How does a binder grip a surface that mixes aromatic rings and greasy side chains with groups that need hydrogen bonds? That is the problem posed by this largely helical site on a Leptospira tetratricopeptide repeat protein, or possibly one domain of it. Our binder is a nanobody. All structures and binding effects here come from prediction, not from laboratory measurement.

Target: MRKYILLIFLLTTNINSDSLKNREIYTSECSKRNMISCYNLGHMFLYGIDGEKDLINAQKYFTLACNSNIEDACFGLTQMSKDGLGPENDLYKYTDYLSKLCQKGDSNNCGKLGNIFYNGNLVPKDLSKAHEYFKKSCNGGNDLGCAKVKVIQIEINNQQ

Starting nanobody: EVQLVESGGGLVQAGGSLRLFCAASGFTISLANMAWLRQAPGKRREWVALILMDGRAYYADSVKDRFTISRDNAKNTVSLQMNSLKPEDTAIYFCARLFFFEVGLWGQGTQVTVSS

The two are predicted to dock like this:
């Protein structure tokens, strides 16, 4: 049975044909290494704008954009996999992207990663990983990360 | 903290107009693909309008030529101009950053009620 969110993507056929030439424009721009255009081309395939829906090509072009540091494409790949629209190994594309930025010392992306594992809406909830990433965010100078370390430590202790 | 706050909804007579606003904080809207969605009572949430990072806009057939999505990058806002409103447009309207609504990154919505 299809997930509720999958039906939202499949029912976007109401997005109109006024953009009929935009798939061609985005294809040309993407082939010239405009990665934002690759990401937008993925939307054309996902929503069936200027052509039929094509989830394989949507995933292909989101992957090109994600590998070129278009954050929203990485998130989109993870969301598509959670909705059953791609292979399971894409479930973690966004968290892998954030993990690389966190390892380079970006405390804000450490905090985003902590939130993802804490909330469990995108990937399975994991309090131990959430705590680890909030700690890295805190040590990198993110005051909100420090507050989250305290909150999640209490929650972990209460579950033991 | 990422936040989206919708405003501008209300009660309006059929044939009338409303302008909805979405104020974003915690991210820069020019670096995101943004959308308006709506949900009528007892119906599924549906896409209404989409504005991509390059400024191109797309509309559902039911609102084409009546609604206009736009953004103001200096104010970090997205707006939806709704003209020639019909009772069928009655819904809660939501602003969303594409792909982020599943993790609660949309606003509480703003009610639009169109009376005949």
């Amino acid at each position: 049975m299809r997930k509720y969110i999958l039906l939202i993507f499949l029912l976007t056929t109401n997005i109109n044909s006024d953009s009929l030439k935009n798939r061609e424009i985005y294809t040309s721009e993407c082939s010239k290494r405009n990665m934002i255009s690759c990401y937008n081309l993925g939307h054309m395939f996902l929503y069936g704008i200027d052509g039929e829906k094509d989830l394989i090509n949507a995933q292909k072009y989101f992957t090109l954009a994600c590998n070129s540091n278009i954050e929203d494409a990485c998130f989109g790949l993870t969301q598509m996999s959670k909705d059953g629209l791609g292979p399971e190994n894409d479930l973690y594309k966004y968290t892998d992207y954030l993990s690389k930025l966190c390892q380079k010392g970006d405390s804000n992306n450490c905090g985003k990663l902590g939130n993802i594992f804490y909330n469990g809406n995108l990937v399975p909830k994991d309090l131990s990983k959430a705590h680890e990433y909030f700690k890295k965010s805190c040590n990198g100078g993110n005051d909100l990360g420090c507050a989250k370390v305290k909150v999640i430590q209490i929650e972990i202790n209460n579950q033991q | 903290e990422v936040q989206l706050v919708e405003s501008g909804g209300g009660l309006v007579q059929a044939g009338g107009s409303l302008r909805l606003f979405c104020a974003a904080s915690g991210f820069t809207i020019s670096l995101a693909n943004m959308a308006w969605l709506r949900q009528a009572p007892g119906k599924r949430r549906e896409w209404v309008a989409l504005i991509l990072m390059d400024g191109r806009a797309y509309y559902a057939d039911s609102v084409k030529d009546r609604f206009t999505i736009s953004r103001d990058n200096a104010k970090n806002t997205v707006s939806l101009q709704m003209n020639s409103l019909k009772p069928e447009d009655t819904a809660i309207y939501f602003c969303a950053r594409l792909f982020f609504f599943e993790v609660g990154l949309w606003g509480q919505g703003t009610q639009v009620t169109v009376s005949s």

Residues are numbered sequentially along each chain, not by an antibody scheme. Initially, the nanobody's CDR1 loop hydrogen-bonds to target Asn40 and His43, CDR2 covers the area around Tyr26, and CDR3 reaches toward Asp72 and Phe75. Mutations are always in the binder, and each variant is compared with the baseline, the best design so far.

## Arg97Tyr

The predicted effect of Arg97Tyr is negative. In CDR3, Arg97 forms a salt bridge with target Asp72, which neutral tyrosine cannot do. The variant has no reliable binding pose, so the importance of that charge pair is an inference.

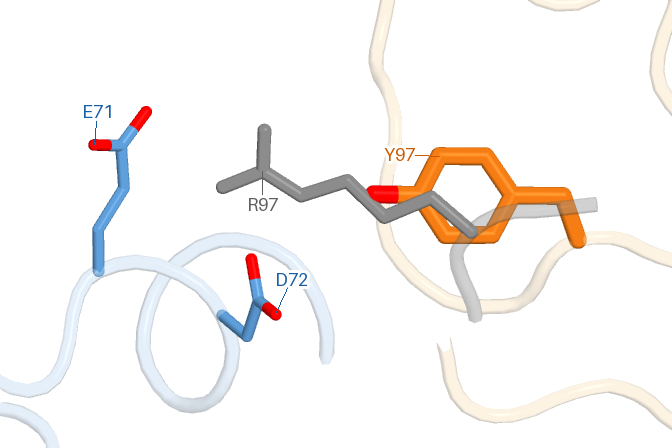
Arg97Tyr near target Glu71 and Asp72, with the old side chain gray, the new one orange and target residues blue. Throughout, dashed lines are the polar contacts of just the one model drawn; the description keeps to bonds found in a majority of the models.

## Tyr58Gln and Tyr59Ala

This CDR2 pair is disfavored by the calculation. Tyr58 hydrogen-bonds to target Asn22 and Tyr26 and rests against Met44 and Ile49, while Tyr59 has no consistent contact. Glutamine offers less nonpolar surface, but the variant cannot be placed confidently, and either mutation could be responsible.

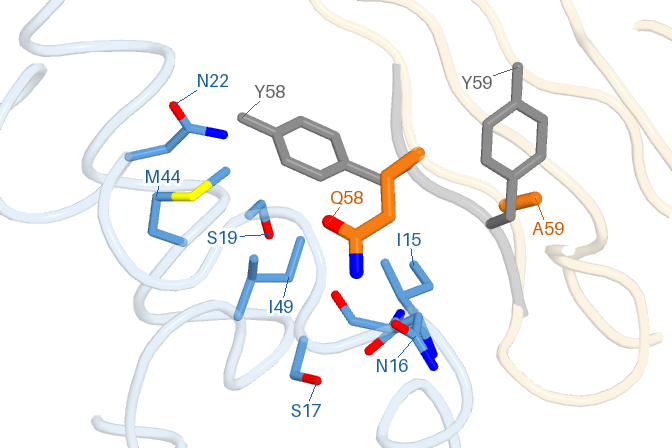
Tyr58Gln and Tyr59Ala overlaid on the earlier pose, near target Asn22, Met44 and Ile49.

## Leu31Phe

Leu31Phe is predicted to destabilize the complex. Leu31, in CDR1, has no lasting contact with the target, and the variant's placement is uncertain. The contacts do not explain this result.

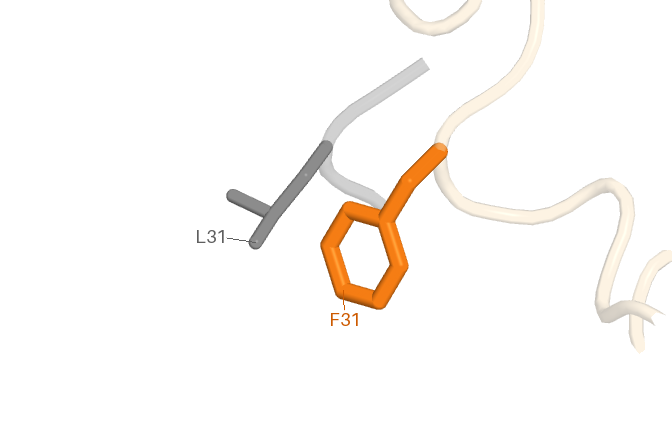
Leu31Phe, with no target residue close enough to draw.

## Tyr58Gln and Leu98Met

Together, Tyr58Gln and Leu98Met have a negative predicted effect. Position 58 again loses its ring, while flexible methionine replaces the CDR3 leucine that leans on target His43. No dependable pose emerges. Glutamine is common to both pairs, which makes it a suspect without isolating it.

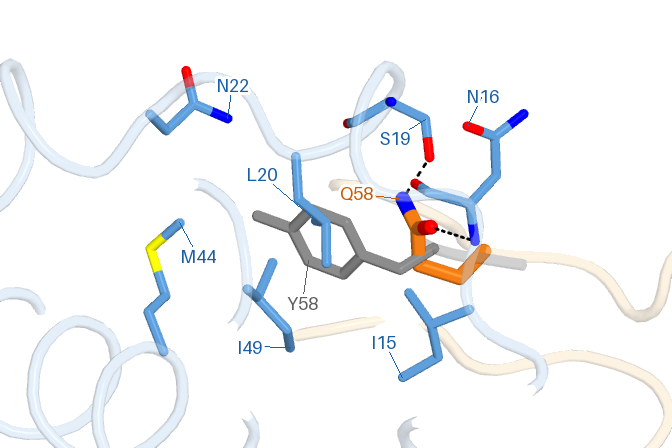
Tyr58Gln near target Asn22, Met44 and Ile49.

## Leu52Phe

The calculation strongly favors Leu52Phe, which becomes the baseline. In CDR2, Leu52 touches target Tyr26 and Asn40; phenylalanine keeps both and also reaches His43. Its broad, flat ring probably fills the space between them better. The binder shifts, bringing Phe99 against target Tyr39 and breaking Tyr58's hydrogen bond to Asn22.

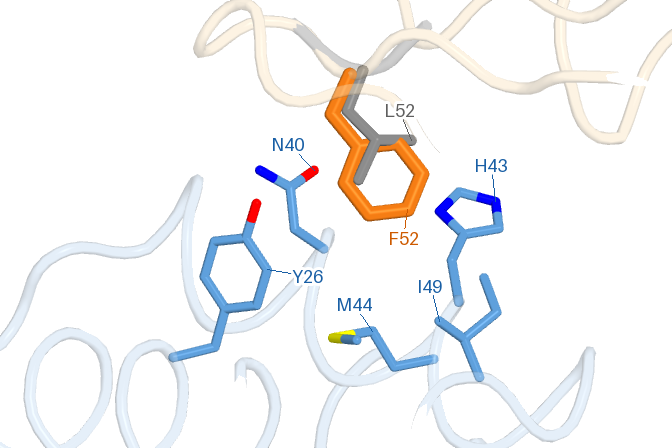
Leu52Phe among target Tyr26, Asn40 and His43.

## Asp54Asn

Asp54Asn is predicted to destabilize the complex greatly. Asp54, in CDR2, hydrogen-bonds to target Tyr26. Asparagine is similar in size but uncharged, and generally a weaker acceptor for a tyrosine hydroxyl. That may matter, although there is no trustworthy pose to inspect.

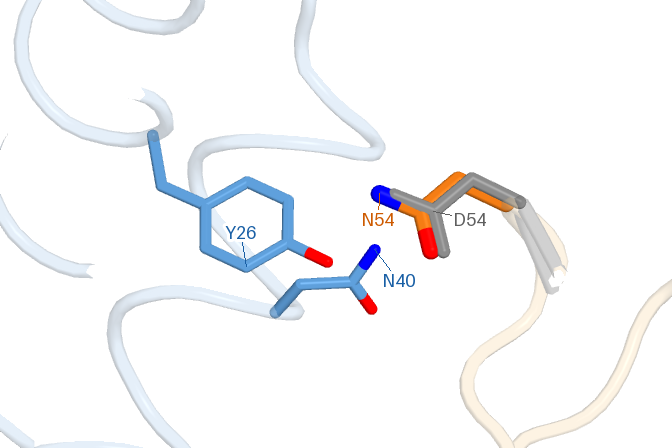
Asp54Asn overlaid on the earlier pose, beside target Tyr26 and Asn40.

## Phe101Lys and Val103Gly

The predicted effect of this CDR3 pair is positive, and both mutations carry forward. Phe101 only grazed target Tyr47, whereas Lys101 lies against Phe75. Position 103 gives up its own Phe75 contact, and the glycine just brushes Gln79.

As the pose moves, binder Phe52 gains Met44, Phe99 gains Asp72, and Tyr58 recovers its bond to Asn22, while Asn33, Arg56 and Leu98 lose some packing. The benefit may come from this reseating, and neither mutation can claim it alone.

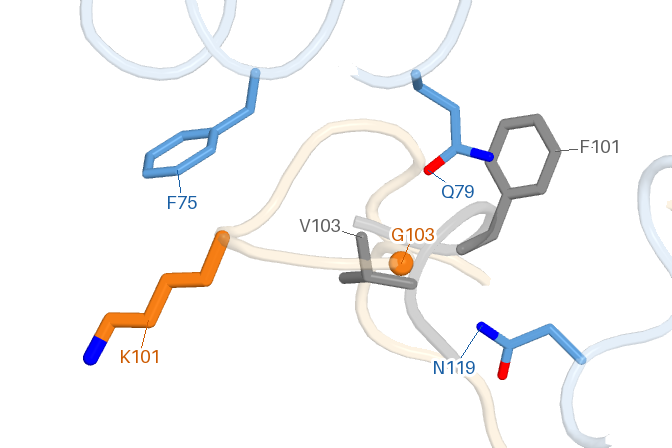
Phe101Lys and Val103Gly near target Phe75 and Gln79, with the old binder overlaid on the new pose.

## Asn33Tyr

Asn33Tyr is heavily disfavored by the calculation. The compact amide of Asn33, in CDR1, hydrogen-bonds to target Asn40 and His43 while touching Tyr39. Tyrosine is probably too bulky to reproduce that arrangement, though the variant's position remains unresolved.

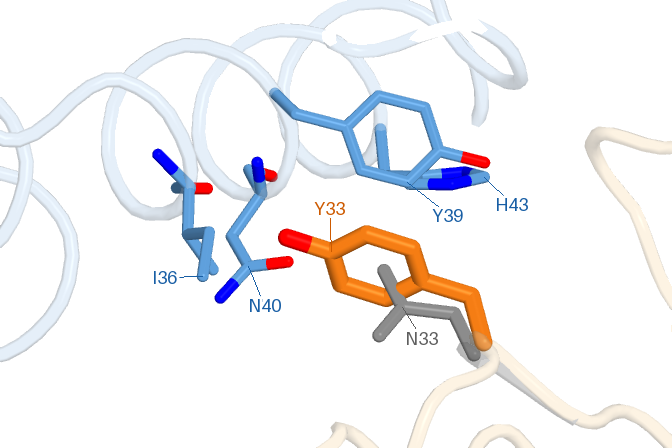
Asn33Tyr overlaid on the earlier pose, among target Tyr39, Asn40 and His43.

## Asp54Ser and Arg56Lys

These CDR2 mutations are predicted to destabilize the complex. Both original residues hydrogen-bond to target Tyr26. Ser54 makes no consistent contact, and Lys56 only skims Asn22 and Tyr26. Binder Leu50 picks up His43, but apparently this does not repay the lost bonds.

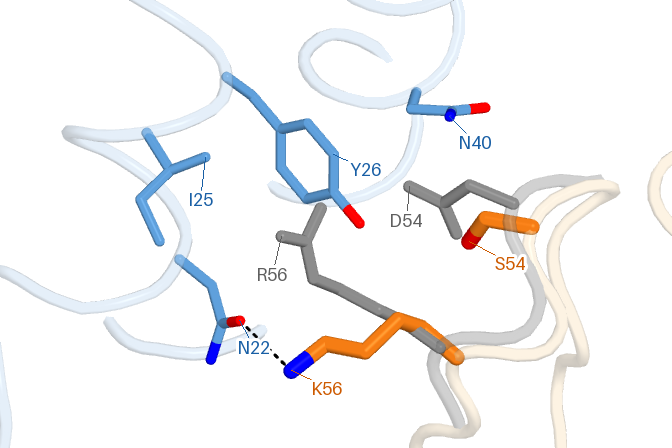
Asp54Ser and Arg56Lys near target Asn22, Tyr26 and Asn40.

## Phe99Trp

For Phe99Trp, the predicted effect is negative. Phe99, in CDR3, nestles among target Tyr39, His43, Leu46, Phe62, Asp72, Phe75, Gly76 and Gln79. In a shifted pose, tryptophan gains a hydrogen bond to His43 and a backbone-mediated one to Tyr39, but loses contacts including Leu46 and Phe62. The larger ring seems unable to settle into the hydrophobic part of this pocket.

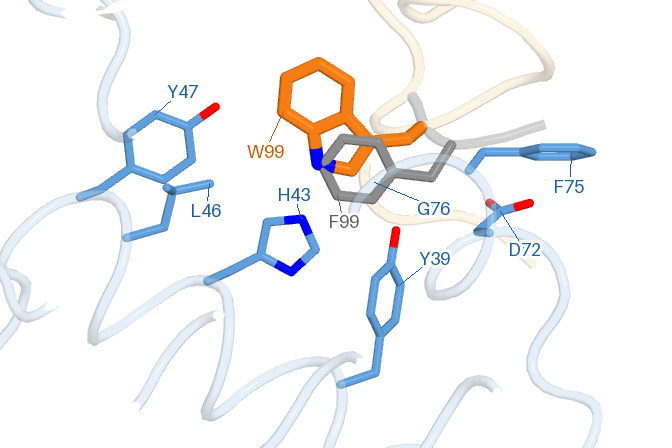
Phe99Trp among target Tyr39, His43, Leu46 and Phe75.

## Tyr58Phe

Tyr58Phe is predicted to stabilize the complex and joins the baseline. Removing the hydroxyl sacrifices the hydrogen bond to target Asn22, yet the ring stays against Asn22, Met44 and Ile49. The ring therefore seems to be what counts, and the hydroxyl may not have repaid the cost of shedding water. Elsewhere, binder Asn33 regains packing with His43, and Lys101 leaves Phe75.

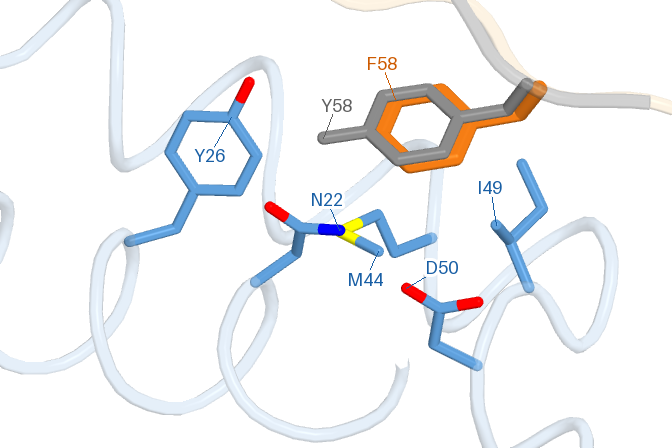
Tyr58Phe beside target Asn22, Met44 and Ile49.

## Arg56Ile and Phe99Trp

The calculation strongly disfavors Arg56Ile with Phe99Trp. Isoleucine cannot make arginine's hydrogen bond to target Tyr26 and hardly reaches it. Trp99 again misses Leu46 and Phe62, despite a new contact with Gly86. Both losses plausibly contribute, outweighing a new backbone hydrogen bond from binder Gly103 to Gln79.

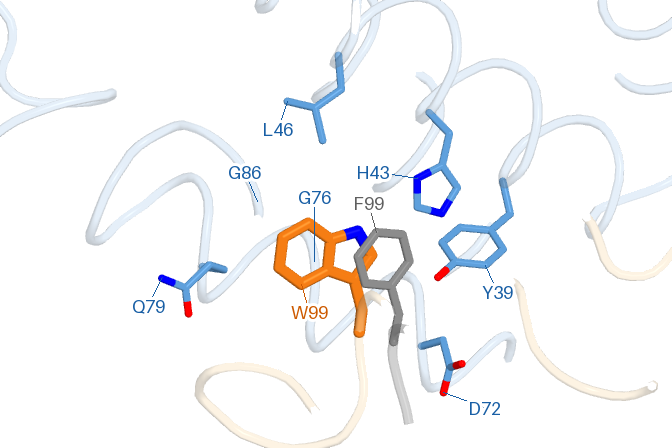
Phe99Trp near target Tyr39, His43, Leu46 and Gly86.

## Phe58Lys and Glu102Phe

This combination has a large negative predicted effect. Lys58 forms a salt bridge with target Asp50 but loses Met44. In CDR3, Glu102 had skimmed Phe75, and Phe102 finds no stable partner. The binder moves: Phe52 leaves His43, and Arg56 trades its Tyr26 hydrogen bond for a salt bridge with Glu29. The new charge pairs appear to be poor compensation, though the two mutations cannot be separated.

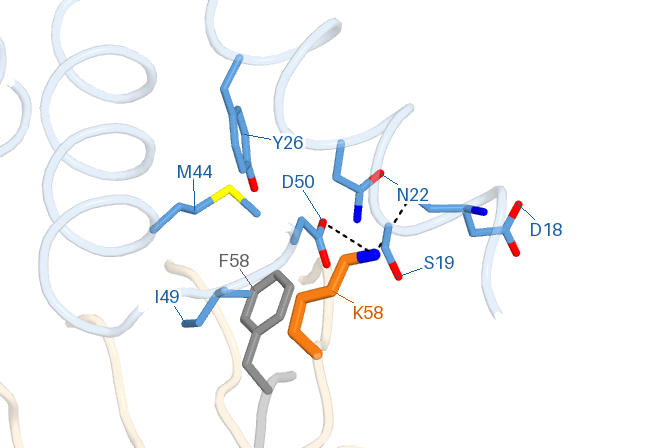
Phe58Lys near target Met44, Ile49 and Asp50.

## Phe52Thr

Phe52Thr is predicted to destabilize the complex severely. Threonine hydrogen-bonds to target Tyr26 and still touches Asn40, but loses His43 and Met44. Binder Asp54 also ends up near the like charge of target Glu29. Taken with the leucine result, this suggests that position 52 needs to fill space more than it needs a polar group.

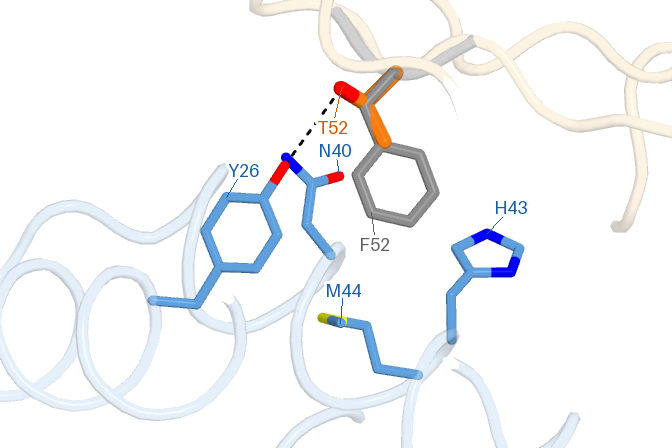
Phe52Thr among target Tyr26, Asn40, His43 and Met44.

## Ile29Val

The predicted effect of Ile29Val is neutral, so the baseline stands. Neither side chain at this CDR1 position holds a contact with the target. Binder Lys101 regains Phe75 and Asn33 loses packing against His43, with little net consequence.

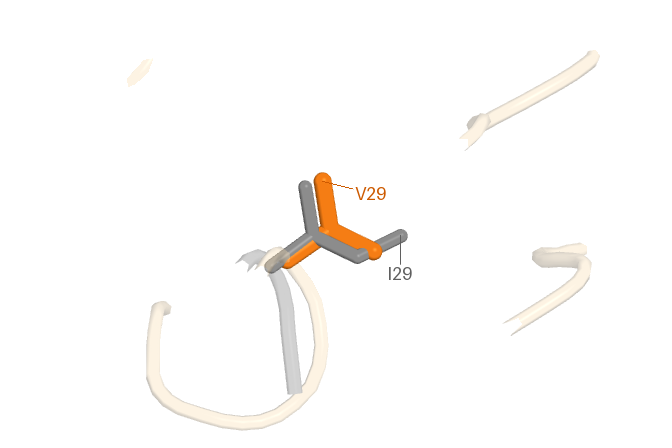
Ile29Val with the old binder overlaid on the new pose and no target residue close enough to draw.

## What this target wants

The best design carries Leu52Phe, Tyr58Phe, Phe101Lys and Val103Gly. It is predicted to bind far better than the start, with moderate confidence in the modelled interface.

Final nanobody: EVQLVESGGGLVQAGGSLRLFCAASGFTISLANMAWLRQAPGKRREWVALIFMDGRAFYADSVKDRFTISRDNAKNTVSLQMNSLKPEDTAIYFCARLFFKEGGLWGQGTQVTVSS

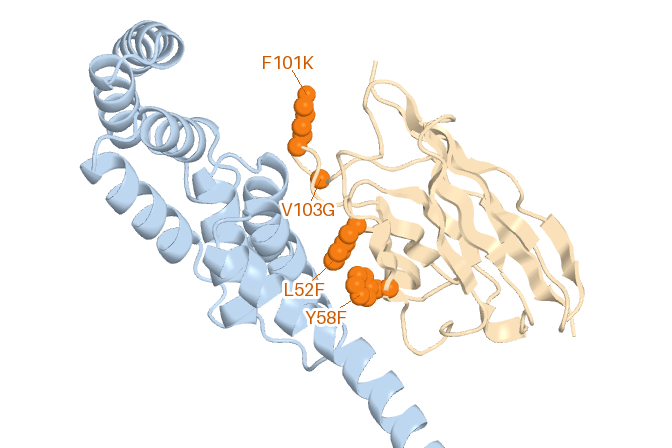
The final complex, with the target pale blue, the binder pale orange and the mutated side chains as orange spheres.

The predictions favor phenylalanine at three binder positions: 52 between target Tyr26 and His43, 58 against Met44 and Ile49, and 99 in the pocket lined by Leu46, Phe62 and Phe75. Around these rings, they favor specific polar partners: compact Asn33 for target Asn40 and His43, Asp54 and probably Arg56 for Tyr26, and Arg97 for Asp72. Lys101 and Gly103 are supported only as a pair.

The calculations argue against adding bulk at 33 or 99, shrinking 52, or removing the charge at 54 or 97. They also caution against trading close packing for new hydrogen bonds or salt bridges, since variants that make this exchange at 52, 58 or 99 are all predicted to bind less well.